Target, the cobalamin biosynthesis protein CbiX from Arcobacteraceae: MNSLILIAHGSRVEDSNNEVVSLIKRLKDKNKDENLCISYAFLELAEPSIEHSIKEQIKKGCKKIILLPYFLAQGKHVKVDIPNEINKYKDLHKNIEFVLLPHLGANDMIIDLILSNAKGKI

Starting nanobody, numbered sequentially along its chain: QVQLQESGGGLVQAGGSLRLSCAASGRTSDILIMGWFRQAPGKEREFVAAVDWVGDITYNADSVKGRFTISRDNAKNTVSLQMNSLKPEDTAVYYCAAASRNRRVEEFANYWGQGTQVTVSS

The predicted pose of the binder on its target:
Amino acid sequence: MNSLILIAHGSRVEDSNNEVVSLIKRLKDKNKDENLCISYAFLELAEPSIEHSIKEQIKKGCKKIILLPYFLAQGKHVKVDIPNEINKYKDLHKNIEFVLLPHLGANDMIIDLILSNAKGKI
Amino acid sequence: QVQLQESGGGLVQAGGSLRLSCAASGRTSDILIMGWFRQAPGKEREFVAAVDWVGDITYNADSVKGRFTISRDNAKNTVSLQMNSLKPEDTAVYYCAAASRNRRVEEFANYWGQGTQVTVSS
């Protein structure tokens, strides 16, 4: 069984965190893969933490955990903090495959999305 | 509106086990978190355990870790609390709780059940 964890920054503003939760609900509703569990984590300021979310996926029997940073730009969190956090859990759970994907903004489909949004207004 | 119905309370000897169940009805599609609080005579209501309905993440109070297990039923509107290695200190009214807006683990509840008595004798 595989797990996808969306990693967001976290905020003291609950509405910001609730947008992430709503996104996960919609992702789960659209997901057709019965072998893919979808969850989320926050880097700071909100629950669940990355550690807590990973432990829960392992407890469910997931052998592969895919982590996607929900960030548009590559800052210190994407370059340093998230990779360092994930490397700790690779060392602790050698029987689990951890795959850290590039942040969402690095996907070339973001270009098509931006242009599509603009075309409705030009 | 969400309505909550607890079941499974009762009298048990110390060291024994008991399973509580709670079924939600009404506008259950909006549930974000569901779980259990308890209140002993003369004490404040305290958090016991919860399930994040969106991320499928479980939370436990330190006082019950390793002894109590919260789980989601195959009917996704039901949570159960398996209580093992019960102690006289676990004697309390146990309340099912749910929230549709607030995800704060120790403060989440918008909706409450009527409560079910758990009594642990020596």

All structures and outcomes here are a model's predictions, plausible but not verified by experiment.

## Round 1

Problem: Binder Asp30 (CDR1) and Asn102 (CDR3) have no steady contacts, while Leu32 (CDR1) grazes target Val21. Do Asp30Glu, Leu32Val and Asn102Leu weaken predicted binding?

Solution: No, they strengthen it, and this becomes the running best. Leu102 packs against target Val21 and Phe42, its backbone hydrogen-bonding to Asn18. Val32 also meets Val21, Glu30 brushes target Lys25, and binder Arg101 gains a salt bridge to target Asp15. Covering the hydrophobic patch probably helps, though no substitution is tested alone.

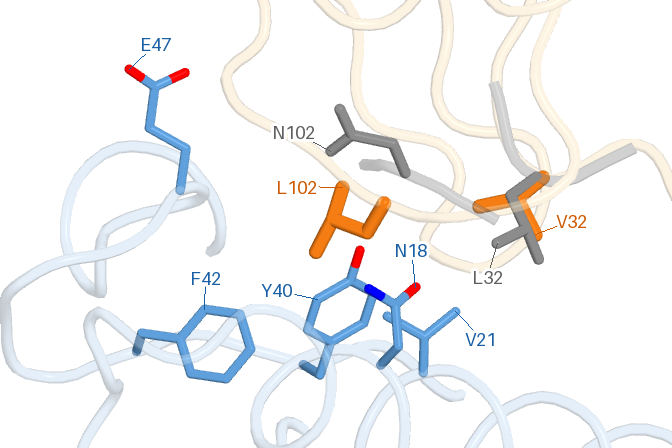
Asn102Leu and Leu32Val near target Asn18, Val21 and Phe42, with old side chains overlaid in gray, new ones orange and target residues blue. These views use one predicted model apiece and draw its polar contacts as dashes; the description keeps to bonds found in a majority of the models.

## Round 2

Problem: Binder Gly55 (CDR2) makes a backbone hydrogen bond to target Ser39; Ile33 and Ala99 lack steady contacts. Do Ile33Leu, Gly55Ala and Ala99Ser improve complementarity?

Solution: Yes, predicted binding improves, and all three carry forward. Ala55 keeps the bond and rests its methyl on target Tyr40, plausibly filling a small gap. Leu33 and Ser99 make no lasting contact. Binder Leu102 now reaches Tyr40 and Arg103 pairs with target Glu14, although binder Ser29 loses its bond to target Lys25.

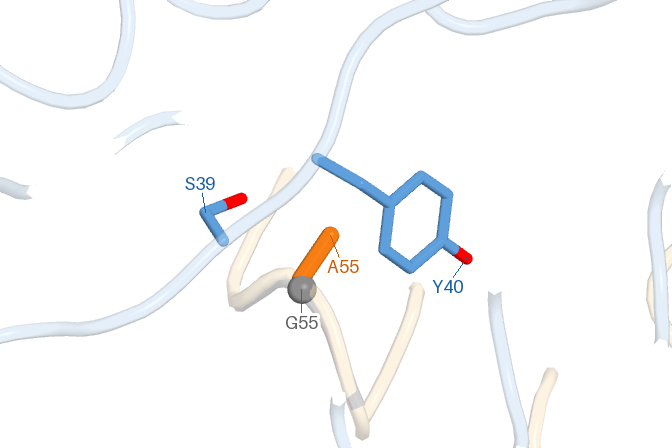
Gly55Ala beside target Ser39 and Tyr40.

## Round 3

Problem: Binder Ile57 (CDR2) lies against target Pro48, His52, Ser53 and Glu56. In CDR3, Arg101 pairs with target Asp15 and touches Asn18, while Arg103 pairs with Glu14. Do Ile57Phe, Arg101Lys and Arg103Leu improve on the running best?

Solution: No, they are a large predicted step backward. Phe57 trades His52 for target Ser39, Lys101 retains only Asp15, and uncharged Leu103 cannot form a salt bridge. Binder Ala55 and Asp56 lose their bonds to target Ser39 and Lys60, so the ring may displace CDR2.

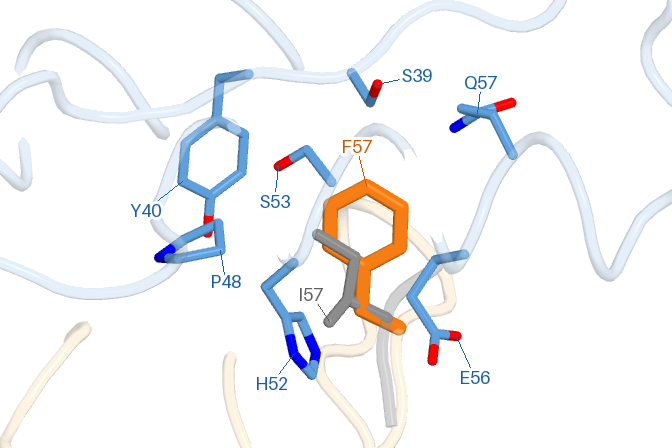
Ile57Phe among target Ser39, Pro48, His52 and Glu56.

## Round 4

Problem: Beside binder Ile57, Tyr59 contacts target Glu47 and His52, while Leu102 covers target Val21, Tyr40 and Phe42. Is the Ile57Thr, Tyr59Trp, Leu102Gln variant a weaker binder?

Solution: Yes, it is predicted to be much weaker. Thr57 gives up target Pro48 and Ser53, although Trp59 reaches Pro48. Gln102 hydrogen-bonds to the Glu47 backbone but leaves both aromatic rings, probably a poor exchange for hydrophobic packing.

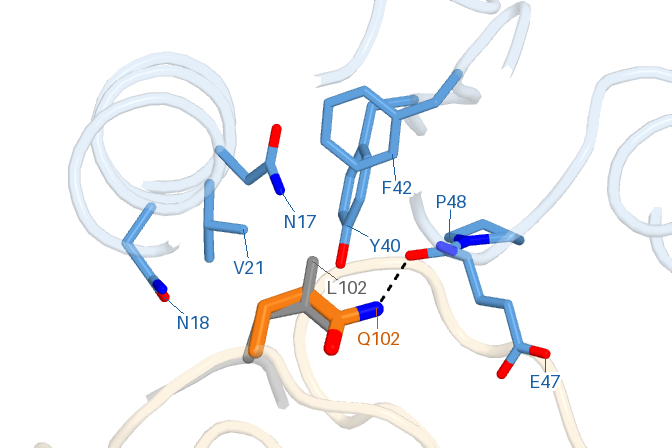
Leu102Gln near target Val21, Tyr40, Phe42 and Glu47.

## Round 5

Problem: Binder Ile57 spans target Pro48, His52, Ser53 and Glu56; Arg101 pairs with target Asp15; Arg104 has no steady partner. Do Ile57Val, Arg101Leu and Arg104Pro improve the fit?

Solution: No, predicted binding is about the same, and the running best stays. Val57 keeps Pro48 and Glu56, Leu101 touches only target Asn18, and Pro104 skims Glu14. Binder Glu106 no longer sits close to the like charge of target Glu47. Gains and losses may cancel.

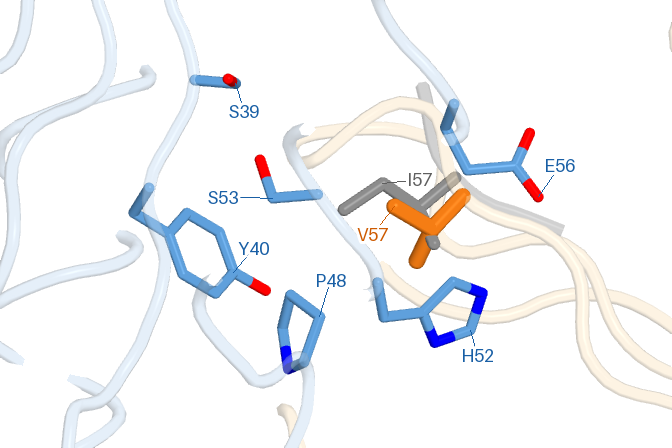
Ile57Val near target Pro48, His52 and Glu56.

## Round 6

Problem: Binder Val32 rests on target Val21, Asp52 (CDR2) hydrogen-bonds to target Tyr40, and Arg103 pairs with target Glu14. Is the Val32Trp, Asp52Asn, Arg103Lys variant an improvement?

Solution: No, it is predicted to be far worse, and the model cannot place it reliably. Tryptophan may be too large for valine's space, and asparagine is a weaker hydrogen-bond acceptor than aspartate, but the cause is unresolved.

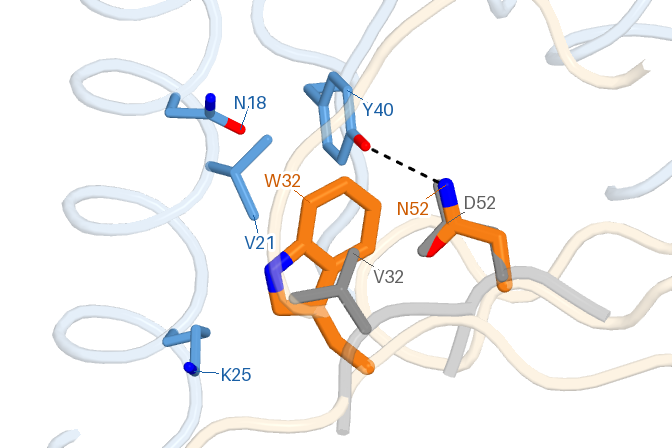
Val32Trp and Asp52Asn near target Val21 and Tyr40.

## Round 7

Problem: Binder Ala55 sits against target Ser39 and Tyr40, Asp56 forms salt bridges with target Lys28 and Lys60, and Val105 just reaches target Glu47. Do Ala55Asn, Asp56Tyr and Val105Ser weaken binding?

Solution: Yes, sharply in the prediction, with no dependable arrangement of the complex. Asparagine may crowd the space that fits a methyl, and tyrosine removes the charge facing the lysines.

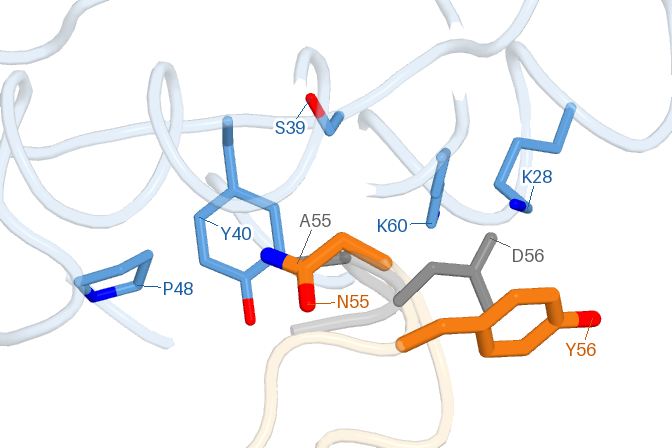
Ala55Asn and Asp56Tyr near target Lys28, Ser39, Tyr40 and Lys60.

## Round 8

Problem: Binder Trp53 grazes target Lys28, and Val54 nestles among target Val21, Ile24, Lys25 and Tyr40. Arg101 contacts target Asp15 and Asn18. Do Trp53Ser, Val54Leu and Arg101Lys improve complementarity?

Solution: No, predicted binding worsens greatly. Each new residue keeps its predecessor's partners, so those contacts explain little. However, binder Ala55, Asp56 and Ile57 lose interactions with target Ser39, Lys60 and Ser53, respectively, suggesting that CDR2 shifts.

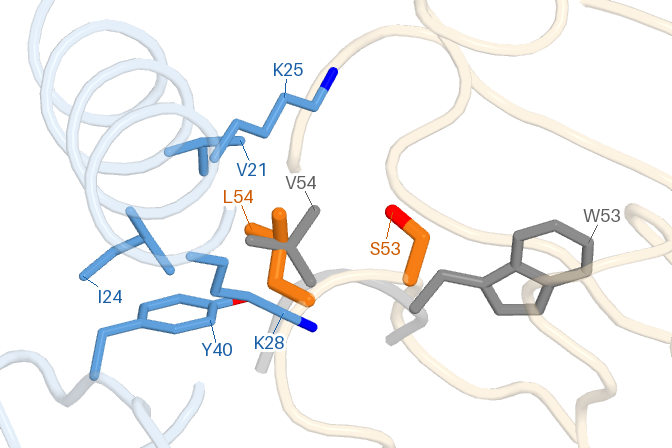
Val54Leu and Trp53Ser near target Val21, Ile24, Lys25 and Lys28.

## Round 9

Problem: Binder Val54 and Ile57 supply nonpolar packing around target Ile24 and Pro48, respectively, and Arg101 pairs with target Asp15. Do Val54Asn, Ile57Lys and Arg101Gln beat the running best?

Solution: No, the variant is predicted to fall far behind and has no trustworthy placement. Polar groups at both packing positions are probably costly to bury, and glutamine cannot preserve the salt bridge.

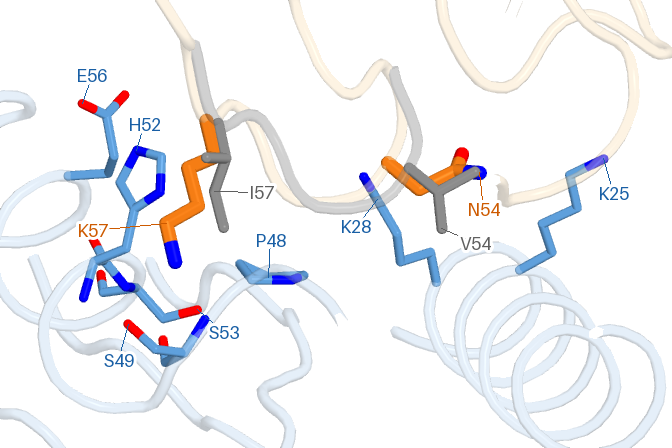
Val54Asn and Ile57Lys, overlaid on the earlier complex near target Lys25, Lys28, Pro48 and Glu56.

## Round 10

Problem: Binder Ser29 brushes target Lys25, Asp52 bonds to target Tyr40, and Ile57 covers target Pro48 and its neighbors. Do Ser29Tyr, Asp52Trp and Ile57Tyr make a weaker binder?

Solution: Yes, a far weaker one by prediction. Tyr29 finds no steady partner, Trp52 leaves Tyr40 for target Glu47, Pro48 and His52, and Tyr57 hydrogen-bonds to target Ser39 and Gln57. Meanwhile binder Val32 loses target Val21, and Val54 loses Tyr40. The rings seem to win new contacts by disturbing central ones.

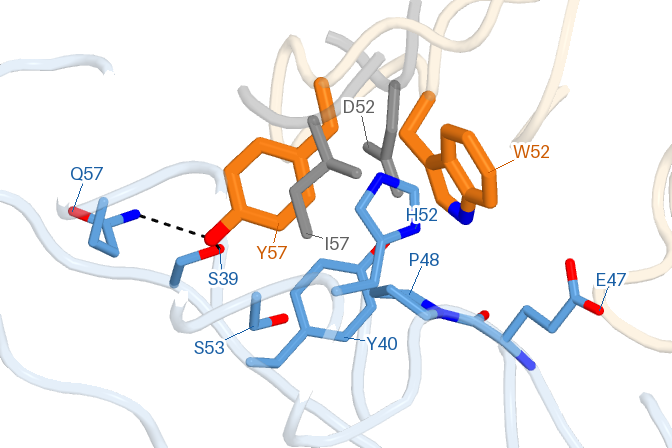
Ile57Tyr and Asp52Trp near target Ser39, Tyr40, Pro48 and Gln57.

## Round 11

Problem: Binder Asp56 pairs with target Lys28 and Lys60, Ile57 lies over target Pro48, and Leu102 contacts target Tyr40 and Phe42. Do Asp56Tyr, Ile57Val and Leu102Gln improve the fit?

Solution: No, predicted binding worsens. Tyr56 still touches both lysines and hydrogen-bonds to Lys28, but the salt bridges are gone. Val57 keeps Pro48, while Gln102 again abandons the aromatics for the target Glu47 backbone. Since Val57 appears in round 5's tie, the other two are likelier causes.

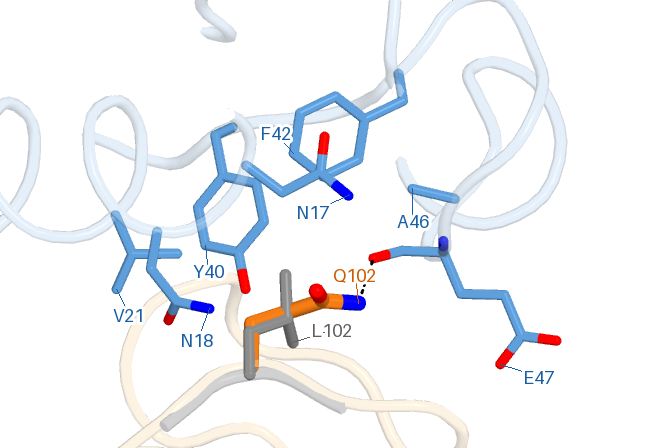
Leu102Gln beside target Asn18, Tyr40, Phe42 and Glu47.

## Round 12

Problem: Binder Ala55 and Leu102 both touch target Tyr40, and Ile57 packs against target Pro48. Is the Ala55Glu, Ile57Tyr, Leu102Gly variant an improvement?

Solution: No, it is a major predicted setback, with no convincing binding geometry. Glycine removes the side chain covering the hydrophobic patch, while glutamate and tyrosine may overcrowd CDR2.

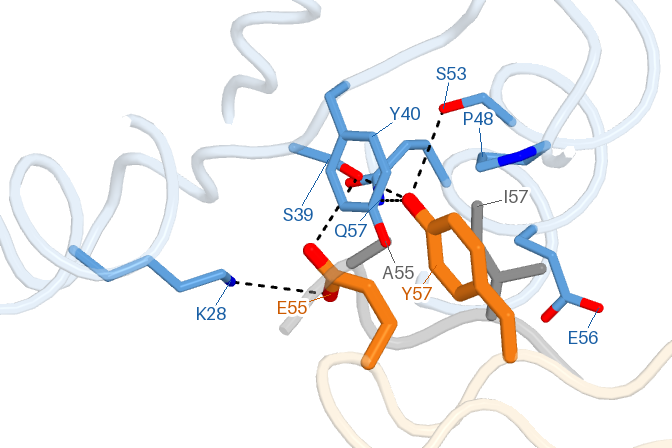
Ile57Tyr and Ala55Glu near target Ser39, Tyr40 and Pro48.

## Round 13

Problem: Binder Ser29 lightly touches target Lys25, Asp52 bonds to target Tyr40, and Arg101 pairs with target Asp15. Do Ser29Ile, Asp52Val and Arg101Asn weaken binding?

Solution: Yes, predicted binding drops steeply. Ile29 has no stable contact, Val52 touches Tyr40 without a hydrogen bond, and Asn101 bonds to target Glu14 instead of Asp15. Binder Asp56 also loses its salt bridge to target Lys60. The replacement contacts apparently do not make up for these polar anchors.

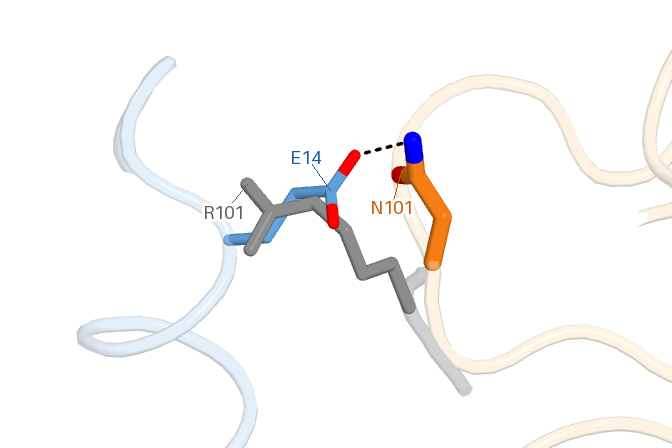
Arg101Asn beside target Glu14, with the old binder overlaid.

## Round 14

Problem: Binder Tyr59 lies against target Glu47 and His52, Arg101 against Asp15 and Asn18, and Leu102 against Val21, Tyr40 and Phe42. Do Tyr59Leu, Arg101Phe and Leu102Phe improve complementarity?

Solution: No, predicted binding is much worse, and the binder's position is uncertain. Position 59 loses its ring, and adjacent phenylalanines may not fit in CDR3. Hydrophobicity alone does not seem sufficient.

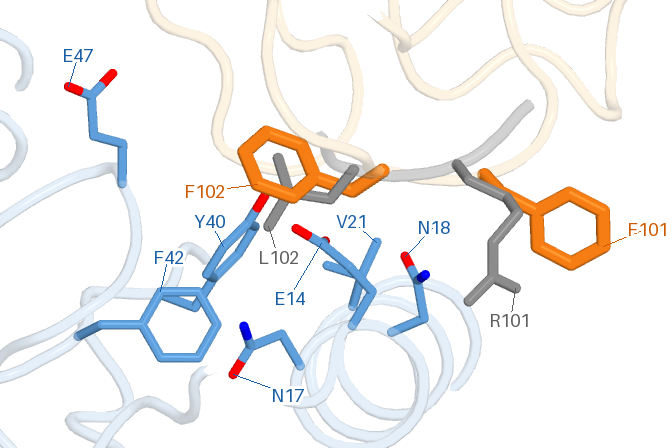
Leu102Phe and Arg101Phe near target Asn18, Val21, Tyr40 and Phe42.

## Round 15

Problem: Binder Asp56 bridges target Lys28 and Lys60; Ile57 touches Pro48, His52, Ser53 and Glu56 on the target; Arg101 pairs with target Asp15. Do Asp56Glu, Ile57Leu and Arg101His improve on the running best?

Solution: No, they are a predicted step backward. Glu56 preserves both salt bridges, Leu57 keeps only Pro48 and Glu56, and His101 loses Asp15. Round 5 tolerates similar losses, so the contacts do not fully explain this decline.

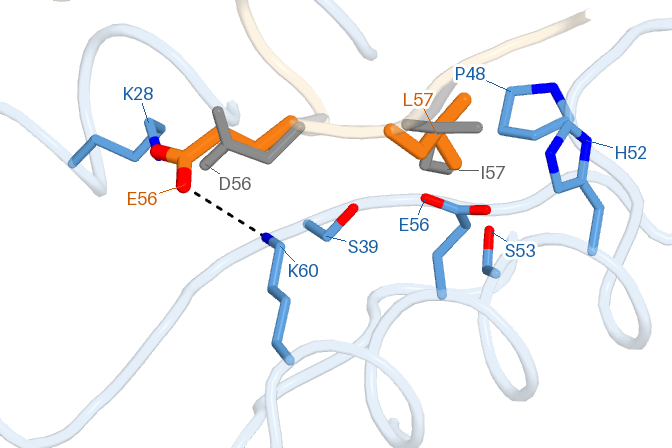
Ile57Leu and Asp56Glu near target Lys28, Pro48, Glu56 and Lys60.

## Round 16

Problem: Binder Asp52 bonds to target Tyr40, Val54 fits among target Val21, Ile24 and Lys25, and Arg101 pairs with target Asp15. Do Asp52Val, Val54Ile and Arg101Gly make a weaker binder?

Solution: Yes, it is expected to be far weaker, and no reliable complex emerges. The side chains for a hydrogen bond and a salt bridge disappear together, and isoleucine may overfill valine's site.

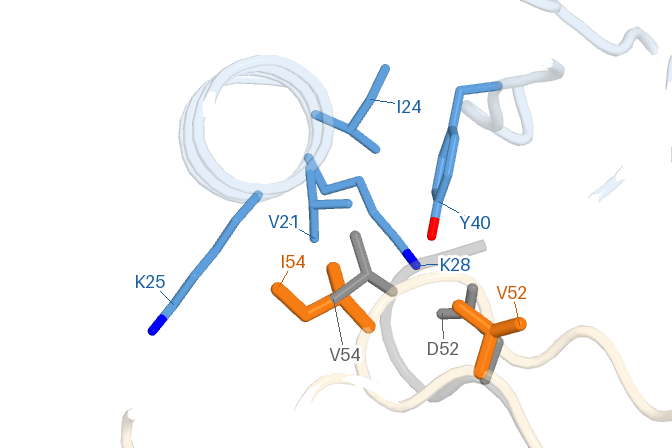
Val54Ile and Asp52Val near target Val21, Ile24 and Tyr40.

## Round 17

Problem: Binder Ile57 touches target Pro48, His52, Ser53 and Glu56. In CDR3, Arg104 has no steady partner and Glu106 sits near target Glu47. Do Ile57Val, Arg104Pro and Glu106Arg improve complementarity?

Solution: Yes, predicted binding improves, giving a new running best. Val57 keeps Pro48 and Glu56, Pro104 grazes target Glu14, and Arg106 has no fixed partner. Binder Ala55 trades target Ser39 for Pro48, and Arg103 loses its salt bridge. Round 5 shares Val57 and Pro104, so the difference probably lies in keeping Arg101, placing a positive charge near an acidic surface, or both.

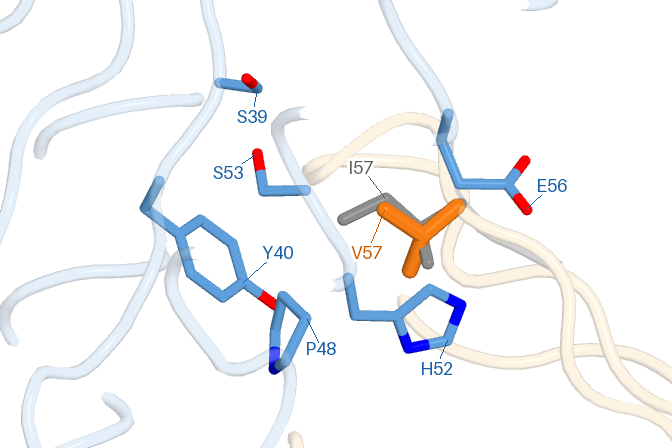
Ile57Val among target Tyr40, Pro48, His52 and Glu56.

## Round 18

Problem: Binder Ile31 brushes target Lys25, Ala55 fits against target Tyr40 and Pro48, and Tyr59 contacts target Glu47 and His52. Is the Ile31Ser, Ala55Leu, Tyr59Leu variant an improvement?

Solution: No, it is predicted to be far worse and cannot be positioned with confidence. Every variant with a residue larger than alanine at 55 behaves this way, suggesting tight space, though losing Tyr59 may also matter.

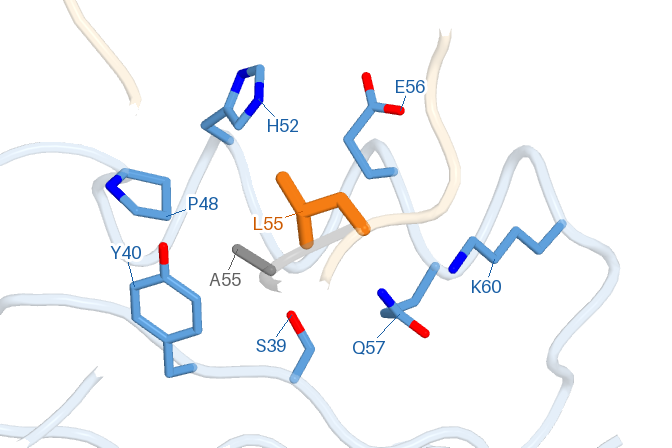
Ala55Leu near target Tyr40 and Pro48.

## What the target wants

The overall best comes from round 17 and carries the substitutions of rounds 1, 2 and 17. It is predicted to bind far better than the starting nanobody, with moderate confidence in its interface.

Final sequence: QVQLQESGGGLVQAGGSLRLSCAASGRTSEIVLMGWFRQAPGKEREFVAAVDWVADVTYNADSVKGRFTISRDNAKNTVSLQMNSLKPEDTAVYYCAASSRLRPVREFANYWGQGTQVTVSS

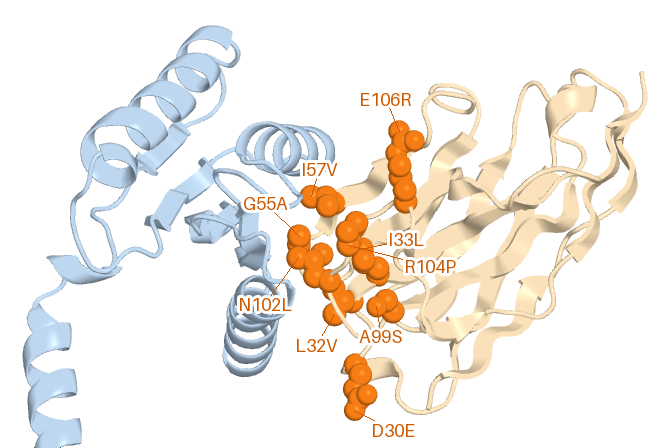
The final complex, with the target pale blue, the binder pale orange and side chains that differ from the start as orange spheres.

Substitutions are always tested in groups, so single-position preferences are inferences. The predictions favor modest nonpolar side chains over the target's Val21, Ile24, Tyr40, Phe42 and Pro48: binder Val32, Val54, Ala55, Val57 and Leu102, with Tyr59 against target Glu47 and His52.

Around this core, they favor binder Asp52 hydrogen-bonding to target Tyr40, an acid at 56 between target Lys28 and Lys60, and Arg101 facing target Asp15. Binder position 106 may prefer a positive charge to a negative one.

They disfavor enlarging binder positions 54 or 55, placing aromatic rings at 32, 52 or 57, replacing Tyr59, and exchanging Leu102 for a polar, tiny or aromatic residue.